# Reshaping a Nanobody Interface, One Trial at a Time

The target is an EF-hand domain-containing protein from *Didymodactylos carnosus*, and the binder is a nanobody; both chains are numbered sequentially from their first residue.

Target sequence: MGVSGEVSQSEMLEINRSFREFDQDKNGYITRDEVKECLKKANVRALDAIVDHTLKEMDHSGDGRVSYAEYLKFMTAVYLGEHSDLKRQ

Starting binder, the first parent: QVQLQESGGGLVQAGGSLRLSCAASGSIFRILSMGWYRQAPGKEREQVAGIGRGGSTYYADSVKGRFTISRDNDTVYLQMNSLKPEDTAVYYCAAEATIIPFPGLRLIYWGQGTQVTVSS

In silico complex, binder last:
């Protein structure tokens, strides 16, 4: 059970796989436009407000884009929170 | 979007067995729960079985003891034993998914369906 304060190896692969898909220019950053284009290609109709809010939460530097380090930090916290919720099943 | 690839349906005599499988894939998706639904002509689609990431399972009363759901990562299996004519239906794989990094966006994806026909 992966609840000892670390994301699992499979969760790390999920984080890396998704970042690579969003980072279309392969420059180590994802932008609002890259995320929206990727969601459109995946036929996902997410509300702009949800996408914008989530990206802003990640963008601690405030430069309008999300680095891999920022993405990893955010997703680590999400998955660690999910581990706690799964214990209640 | 999540792609679901189903297999294993067909024609079988009453009392026989079939095993359905379904693999889910999608590069920006995290697959949460998976399961099987079925729909006979003129009837509503009903959940047959489901399985969560934590291993919890659900079975409809009509299939308990005869059907077994199992899961290996994002591939789900339904072992159907002691089949009856009333099990005849189109069986649909279903997956609940979130979008990485948007865990609050939950979506349900469906396979194209596979026919199971149980002759008496």

Every structure and every verdict on binding below is computed from modelled complexes; nothing has been measured.

## CDR3 residue 101 and the isoleucines nearby

Trial 1 is the double replacement P101F + Y109V. Carrying it, the binder is predicted to bind far worse than the parent, so the parent stays. In the parent, the binder's P101 sits in CDR3 among the target's F22, M58, Y71, F74 and M75, while Y109 only grazes V44. The model cannot place either new side chain reliably. Phenylalanine is much bulkier than proline and may be too large for this crowded spot, though the trial does not separate the two changes.

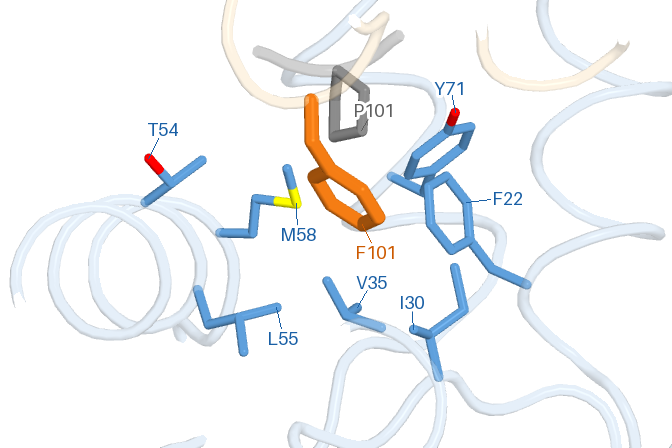
P101F, with the old side chain in gray, the new one in orange and target residues including F22, M58 and Y71 in blue. Each close-up shows one of several predicted models, with close polar atoms joined by dashes; the description keeps to bonds found in a majority of the models.

Trial 2 pairs I28T in CDR1 with I100F in CDR3. The pair seems to hurt binding badly, by prediction, and is not kept. The parent's I28 lies against the target's E21, F22 and C38, and I100 against E14, S18 and M75. Neither replacement has a dependable modelled position. Threonine is more polar than isoleucine and phenylalanine is bulkier, so either could fit less well; the blame cannot be divided.

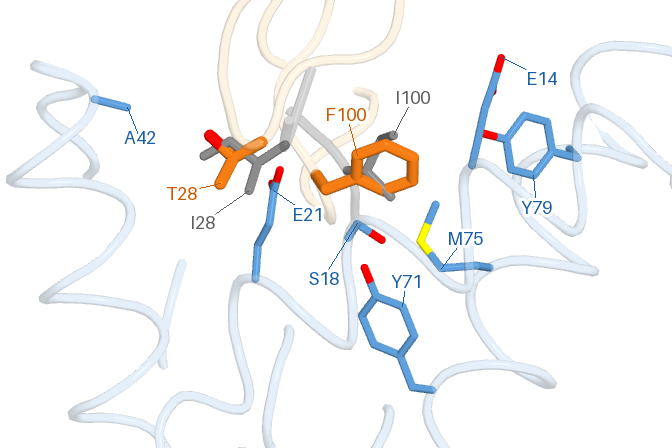
I28T and I100F, near target residues E21, S18 and M75.

## The acidic edge: CDR1 meets CDR2

Trial 3 is a single replacement in CDR1, R30H. Under it, predicted affinity for the target goes up by a large margin, and H30 is carried forward in the new parent. R30 forms salt bridges with the target's E11, E14 and E82 and packs against Y79. H30 instead hydrogen-bonds to E14 and E82 while packing against both and Y79. Nearby, the binder's R53 now forms a salt bridge with E82. Histidine can combine polar and aromatic contact, which may suit this mixed surface, but the contacts alone do not show why giving up three salt bridges should pay so well.

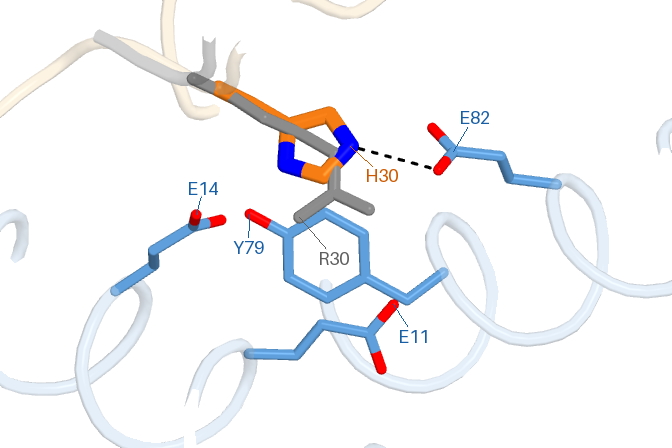
R30H, beside target residues E11, E14, Y79 and E82.

Trial 4 joins two CDR2 replacements, R53Y + G54P. In terms of binding the target, they presumably make the binder far inferior to the parent, which remains in place. R53 holds its salt bridge with the target's E82, and G54 lightly touches L86. The new side chains have no reliable modelled placement. Tyrosine lacks arginine's positive charge, so it cannot replace that salt bridge; what proline contributes remains unknown.

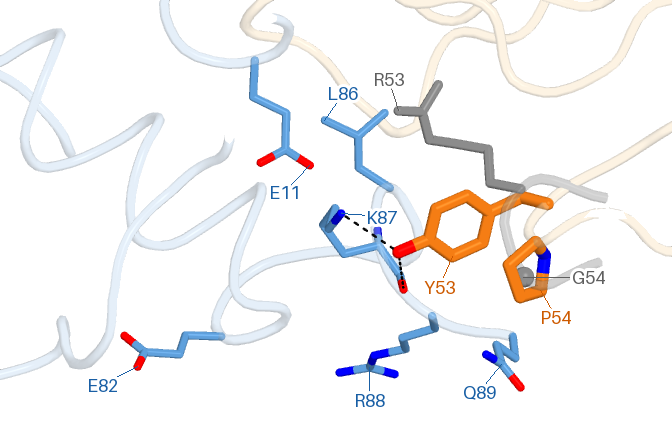
R53Y and G54P, near target residues E82 and L86.

Trial 5 combines H30R, which restores the starting residue, with I100R. As for this pair, the binder ends up binding far worse by prediction, and the parent is unchanged. H30 had its hydrogen bonds to the target's E14 and E82, and I100 its packing on E14, S18 and M75. Neither arginine is placed with confidence. A charged side chain at 100 is probably a poor match for M75, even with E14 close by, but the reversal at 30 may matter too.

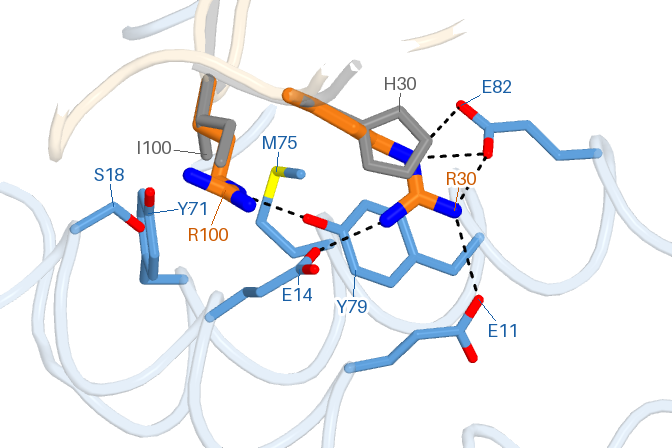
H30R and I100R, near target residues E14, S18, M75 and E82.

## The hydrophobic run of CDR3

Trial 6 is F102S + L107I. Carrying these, the binder is predicted to bind far worse than the parent, and neither is adopted. F102 fills a space between the target's V35, V51 and T54; S102 keeps only a hydrogen bond to T54. I107 does pack against V44, which L107 merely brushed. The whole pose shifts, and H30 trades its hydrogen bonds to E14 and E82 for one to S18. Serine is small and polar, so the loss of aromatic bulk at 102 is a likely contributor.

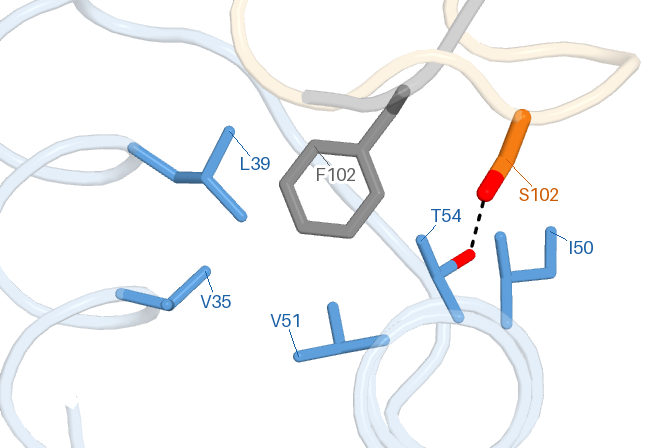
F102S, near target residues V35, V51 and T54.

Trial 7 replaces only P101, with serine: P101S. The change seems to hurt binding severely, according to the prediction, so proline stays. P101 again lies among the target's F22, M58, Y71, F74 and M75, and S101 has no trustworthy position there. Serine is smaller and more polar than proline, which probably suits these mostly hydrophobic neighbours less well.

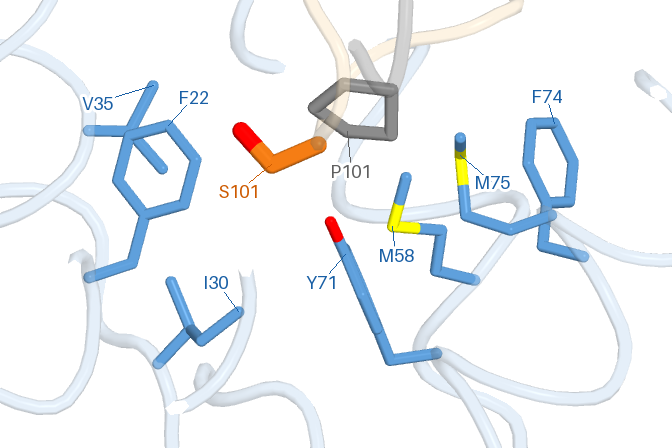
P101S, near target residues F22, M58, Y71, F74 and M75.

Trial 8 is L105P, also alone. Under it, predicted affinity for the target goes down, and the parent is kept. L105 packs against the target's I50, whereas P105 makes no lasting contact with the target. I28, over in CDR1, also loses its packing on S18. Proline is more compact than leucine and probably cannot cover I50 as well.

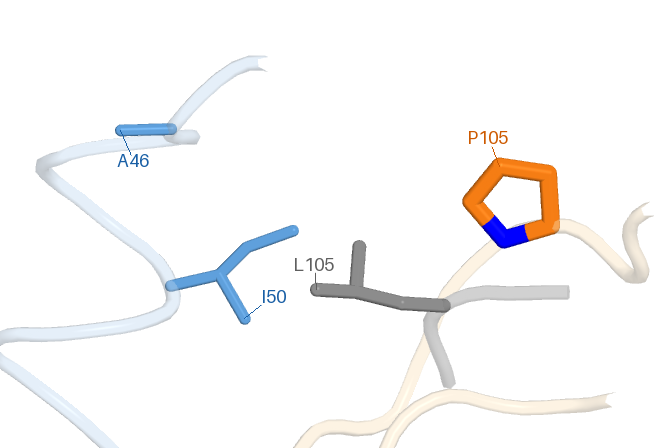
L105P, near target residues A46 and I50.

Trial 9 is I99E. In terms of binding the target, it presumably makes the binder far inferior to the parent, which holds. I99 packs against the target's V44, and no confident position emerges for E99. Placing a negative charge beside a hydrophobic valine is a plausible cause.

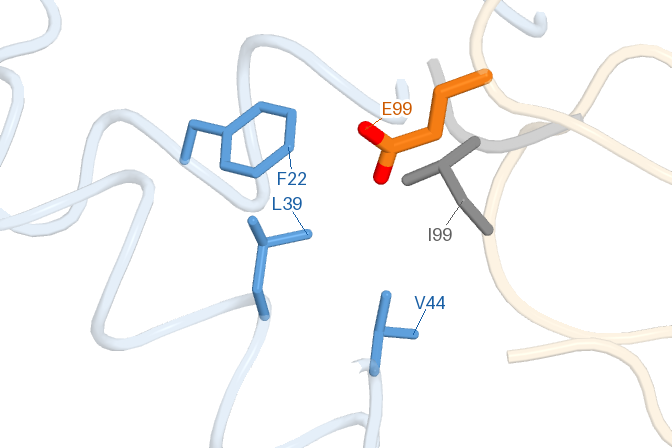
I99E, laid onto the earlier design's pose, near target residues F22, L39 and V44.

## CDR1 against the helices

Trial 10 makes two neighbouring replacements, S27D + I28T. As for this pair, the binder ends up binding far worse in the prediction, and the parent is retained. S27 rests against the target's E21, and I28 against S18, E21 and F22. The placements of D27 and T28 are both uncertain. Aspartate would bring a negative charge towards the acidic E21, so repulsion is likely, but T28 may share the damage.

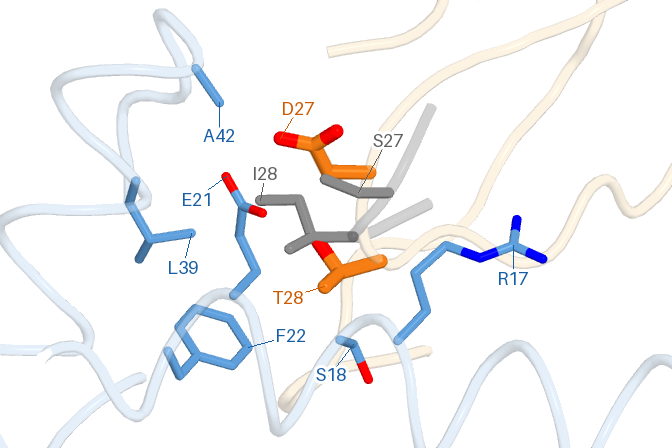
S27D and I28T, laid onto the earlier design's pose, near target residues S18, E21 and F22.

Trial 11 sets I28M beside G54D in CDR2. Carrying both, the binder is expected to bind far worse than the parent, and they are dropped. I28 has the same packing on the target's S18, E21 and F22, and G54 the same slight touch on L86. With neither new side chain reliably placed, the contacts do not explain the result. Methionine's longer, more flexible chain may fit less neatly, but D54 could equally be responsible.

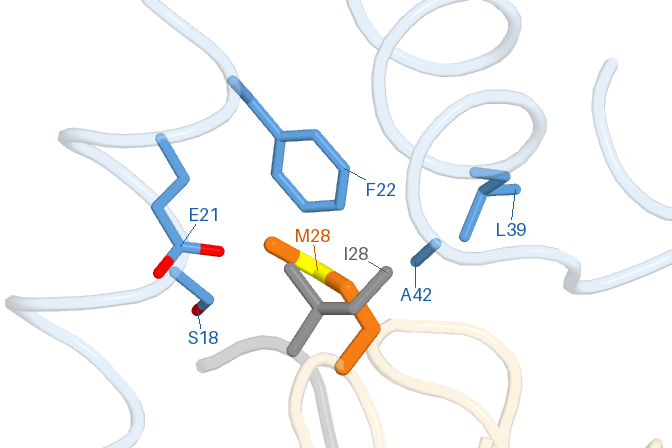
I28M, near target residues S18, E21 and F22.

Trial 12 is H30I + I100L. The combination seems to hurt binding, in the model's estimate, and the parent remains. I30 packs on the target's E14 but has lost the hydrogen bonds to E14 and E82, as well as the packing on Y79 and E82. L100 actually touches more than I100 did, adding I15 and Y79. Elsewhere, R53 loses its salt bridge with E82. Isoleucine's side chain cannot hydrogen-bond, a probable handicap beside two glutamates.

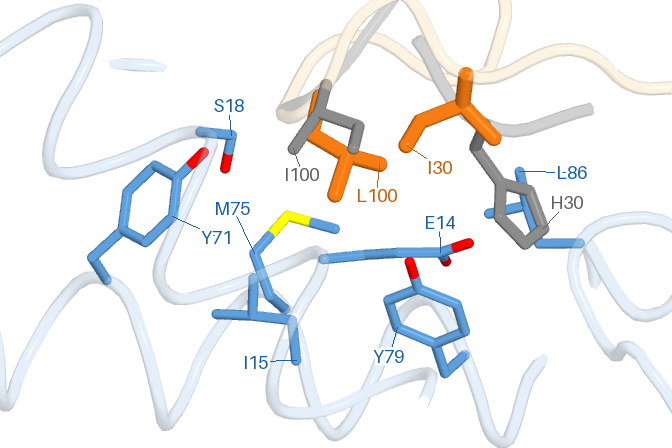
H30I and I100L, near target residues E14, I15, M75, Y79 and E82.

## CDR3 and CDR1 together

Trial 13 is I99T, a single replacement. Under it, predicted affinity for the target drops sharply, so I99 stays. The isoleucine's packing on the target's V44 disappears; T99 only grazes F22 and L39. The pose moves, and H30 loses its hydrogen bonds to E14 and E82. Threonine is close to isoleucine in size but more polar, which probably weakens its hold on this hydrophobic patch.

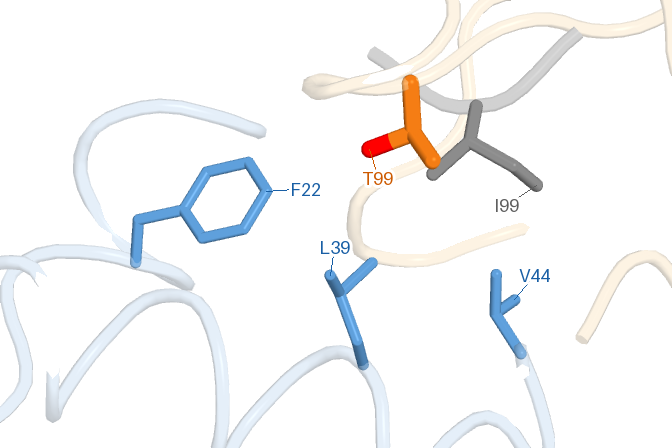
I99T, near target residues F22, L39 and V44.

Trial 14 joins F29V in CDR1 to L105I in CDR3. In terms of binding the target, the pair presumably makes the binder superior to the parent, and both replacements are carried forward. F29 packs on the target's V44, while V29 only skims E14 and R17. I105 packs on I50 just as L105 did. Elsewhere, the side chain of Q1 gains a hydrogen bond to the backbone of K41 and L107 packs on V44, though I100 no longer packs on E14. These gains may outweigh the losses, but the contacts do not show which replacement helps.

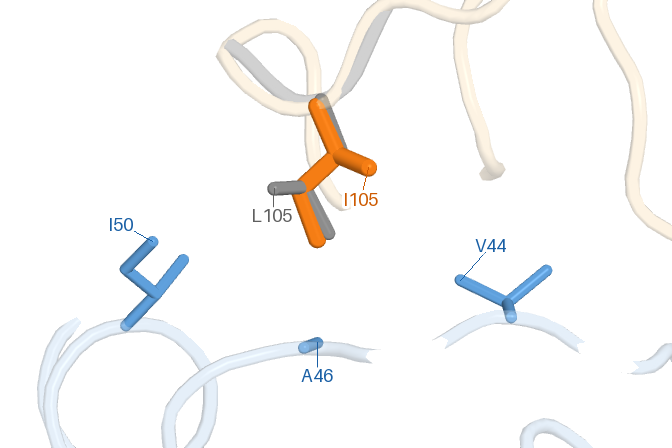
L105I, near target residues V44, A46 and I50.

Trial 15 is H30E + I100Y. As for these two, the binder ends up binding far worse by prediction, and the parent is unaltered. H30 still has its hydrogen bonds to the target's E14 and E82, and I100 packs on S18 and M75. Neither E30 nor Y100 is positioned with confidence. A glutamate facing two glutamates probably suffers repulsion, while the larger Y100 may add a problem of its own.

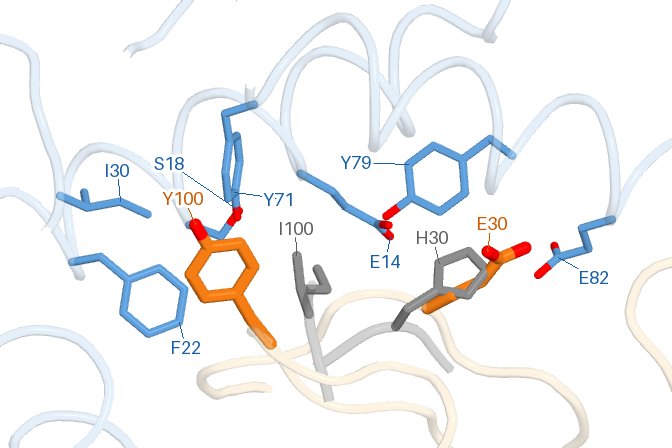
H30E and I100Y, laid onto the earlier design's pose, near target residues E14, S18 and E82.

Trial 16 is I99L + I105L, the second of which returns residue 105 to its starting identity. Carrying them, the binder is predicted to bind worse than the parent, which is kept. L99 still packs on the target's V44 and L105 on I50, so the local contacts do not explain the decline. Losses appear elsewhere: Q1's hydrogen bond to the K41 backbone, P101's packing on M75 and L107's on V44. Leucine matches isoleucine in size but not in shape, which may be enough to disturb the fit.

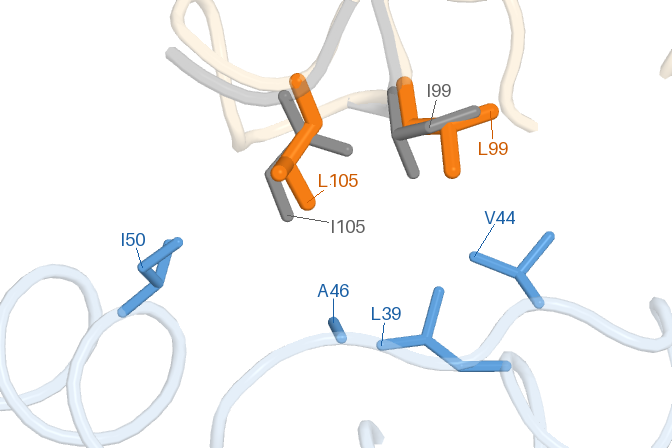
I99L and I105L, near target residues V44 and I50.

Trial 17 places G54M in CDR2 with F102R in CDR3. The pair seems to hurt binding greatly, as modelled, and is not adopted. F102 packs on the target's V35, L39, V51 and T54, and G54 just touches L86. Neither new side chain has a dependable position. Arginine's charge is probably unwelcome among those hydrophobic residues, though M54 may also contribute.

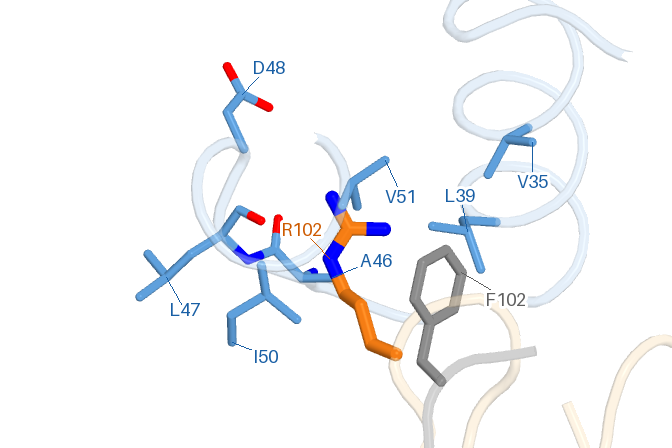
F102R, laid onto the earlier design's pose, near target residues V35, L39 and V51.

## The resulting interface

The best design by prediction is the parent from trial 14, which differs from the start by F29V + R30H + L105I and is expected to bind far better.

Final binder: QVQLQESGGGLVQAGGSLRLSCAASGSIVHILSMGWYRQAPGKEREQVAGIGRGGSTYYADSVKGRFTISRDNDTVYLQMNSLKPEDTAVYYCAAEATIIPFPGIRLIYWGQGTQVTVSS

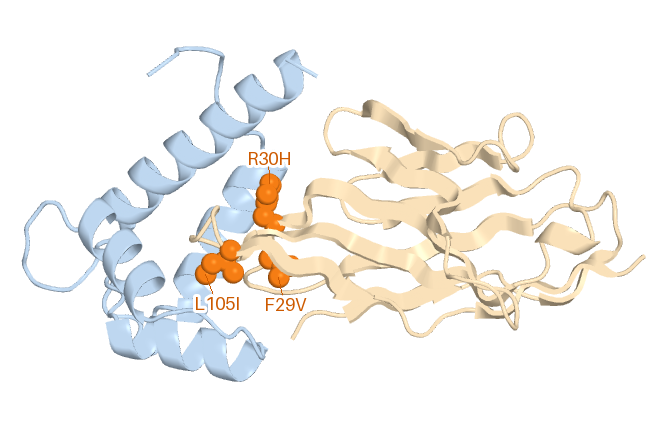
The whole final complex, with the target in pale blue, the binder in pale orange and the side chains that differ from the start as orange spheres.

## What this target wants from a binder

The predictions favor a hydrophobic CDR3 set into the target's helices. P101 is the clearest anchor: serine alone fails there, and phenylalanine fails in a pair. Position 99 wants a hydrophobic side chain facing V44, since both glutamate and threonine fail alone; isoleucine looks preferable to leucine, less certainly. At 102, the evidence leans towards a large aromatic among V35, L39, V51 and T54, and away from serine or arginine, although both were tested in pairs. Position 105 should cover I50: proline is a poor choice, and isoleucine may beat leucine.

In CDR1, histidine at 30 is favored over arginine beside E14 and E82, and a glutamate there is best avoided. Isoleucine is the safest choice at 28 and 100, where every alternative tried came out worse, always in company with another change. The same caution applies to keeping R53, which can pair with E82, and G54. Above all, the predictions advise against adding negative charge near the target's glutamates, or charge of either sign within its hydrophobic patches.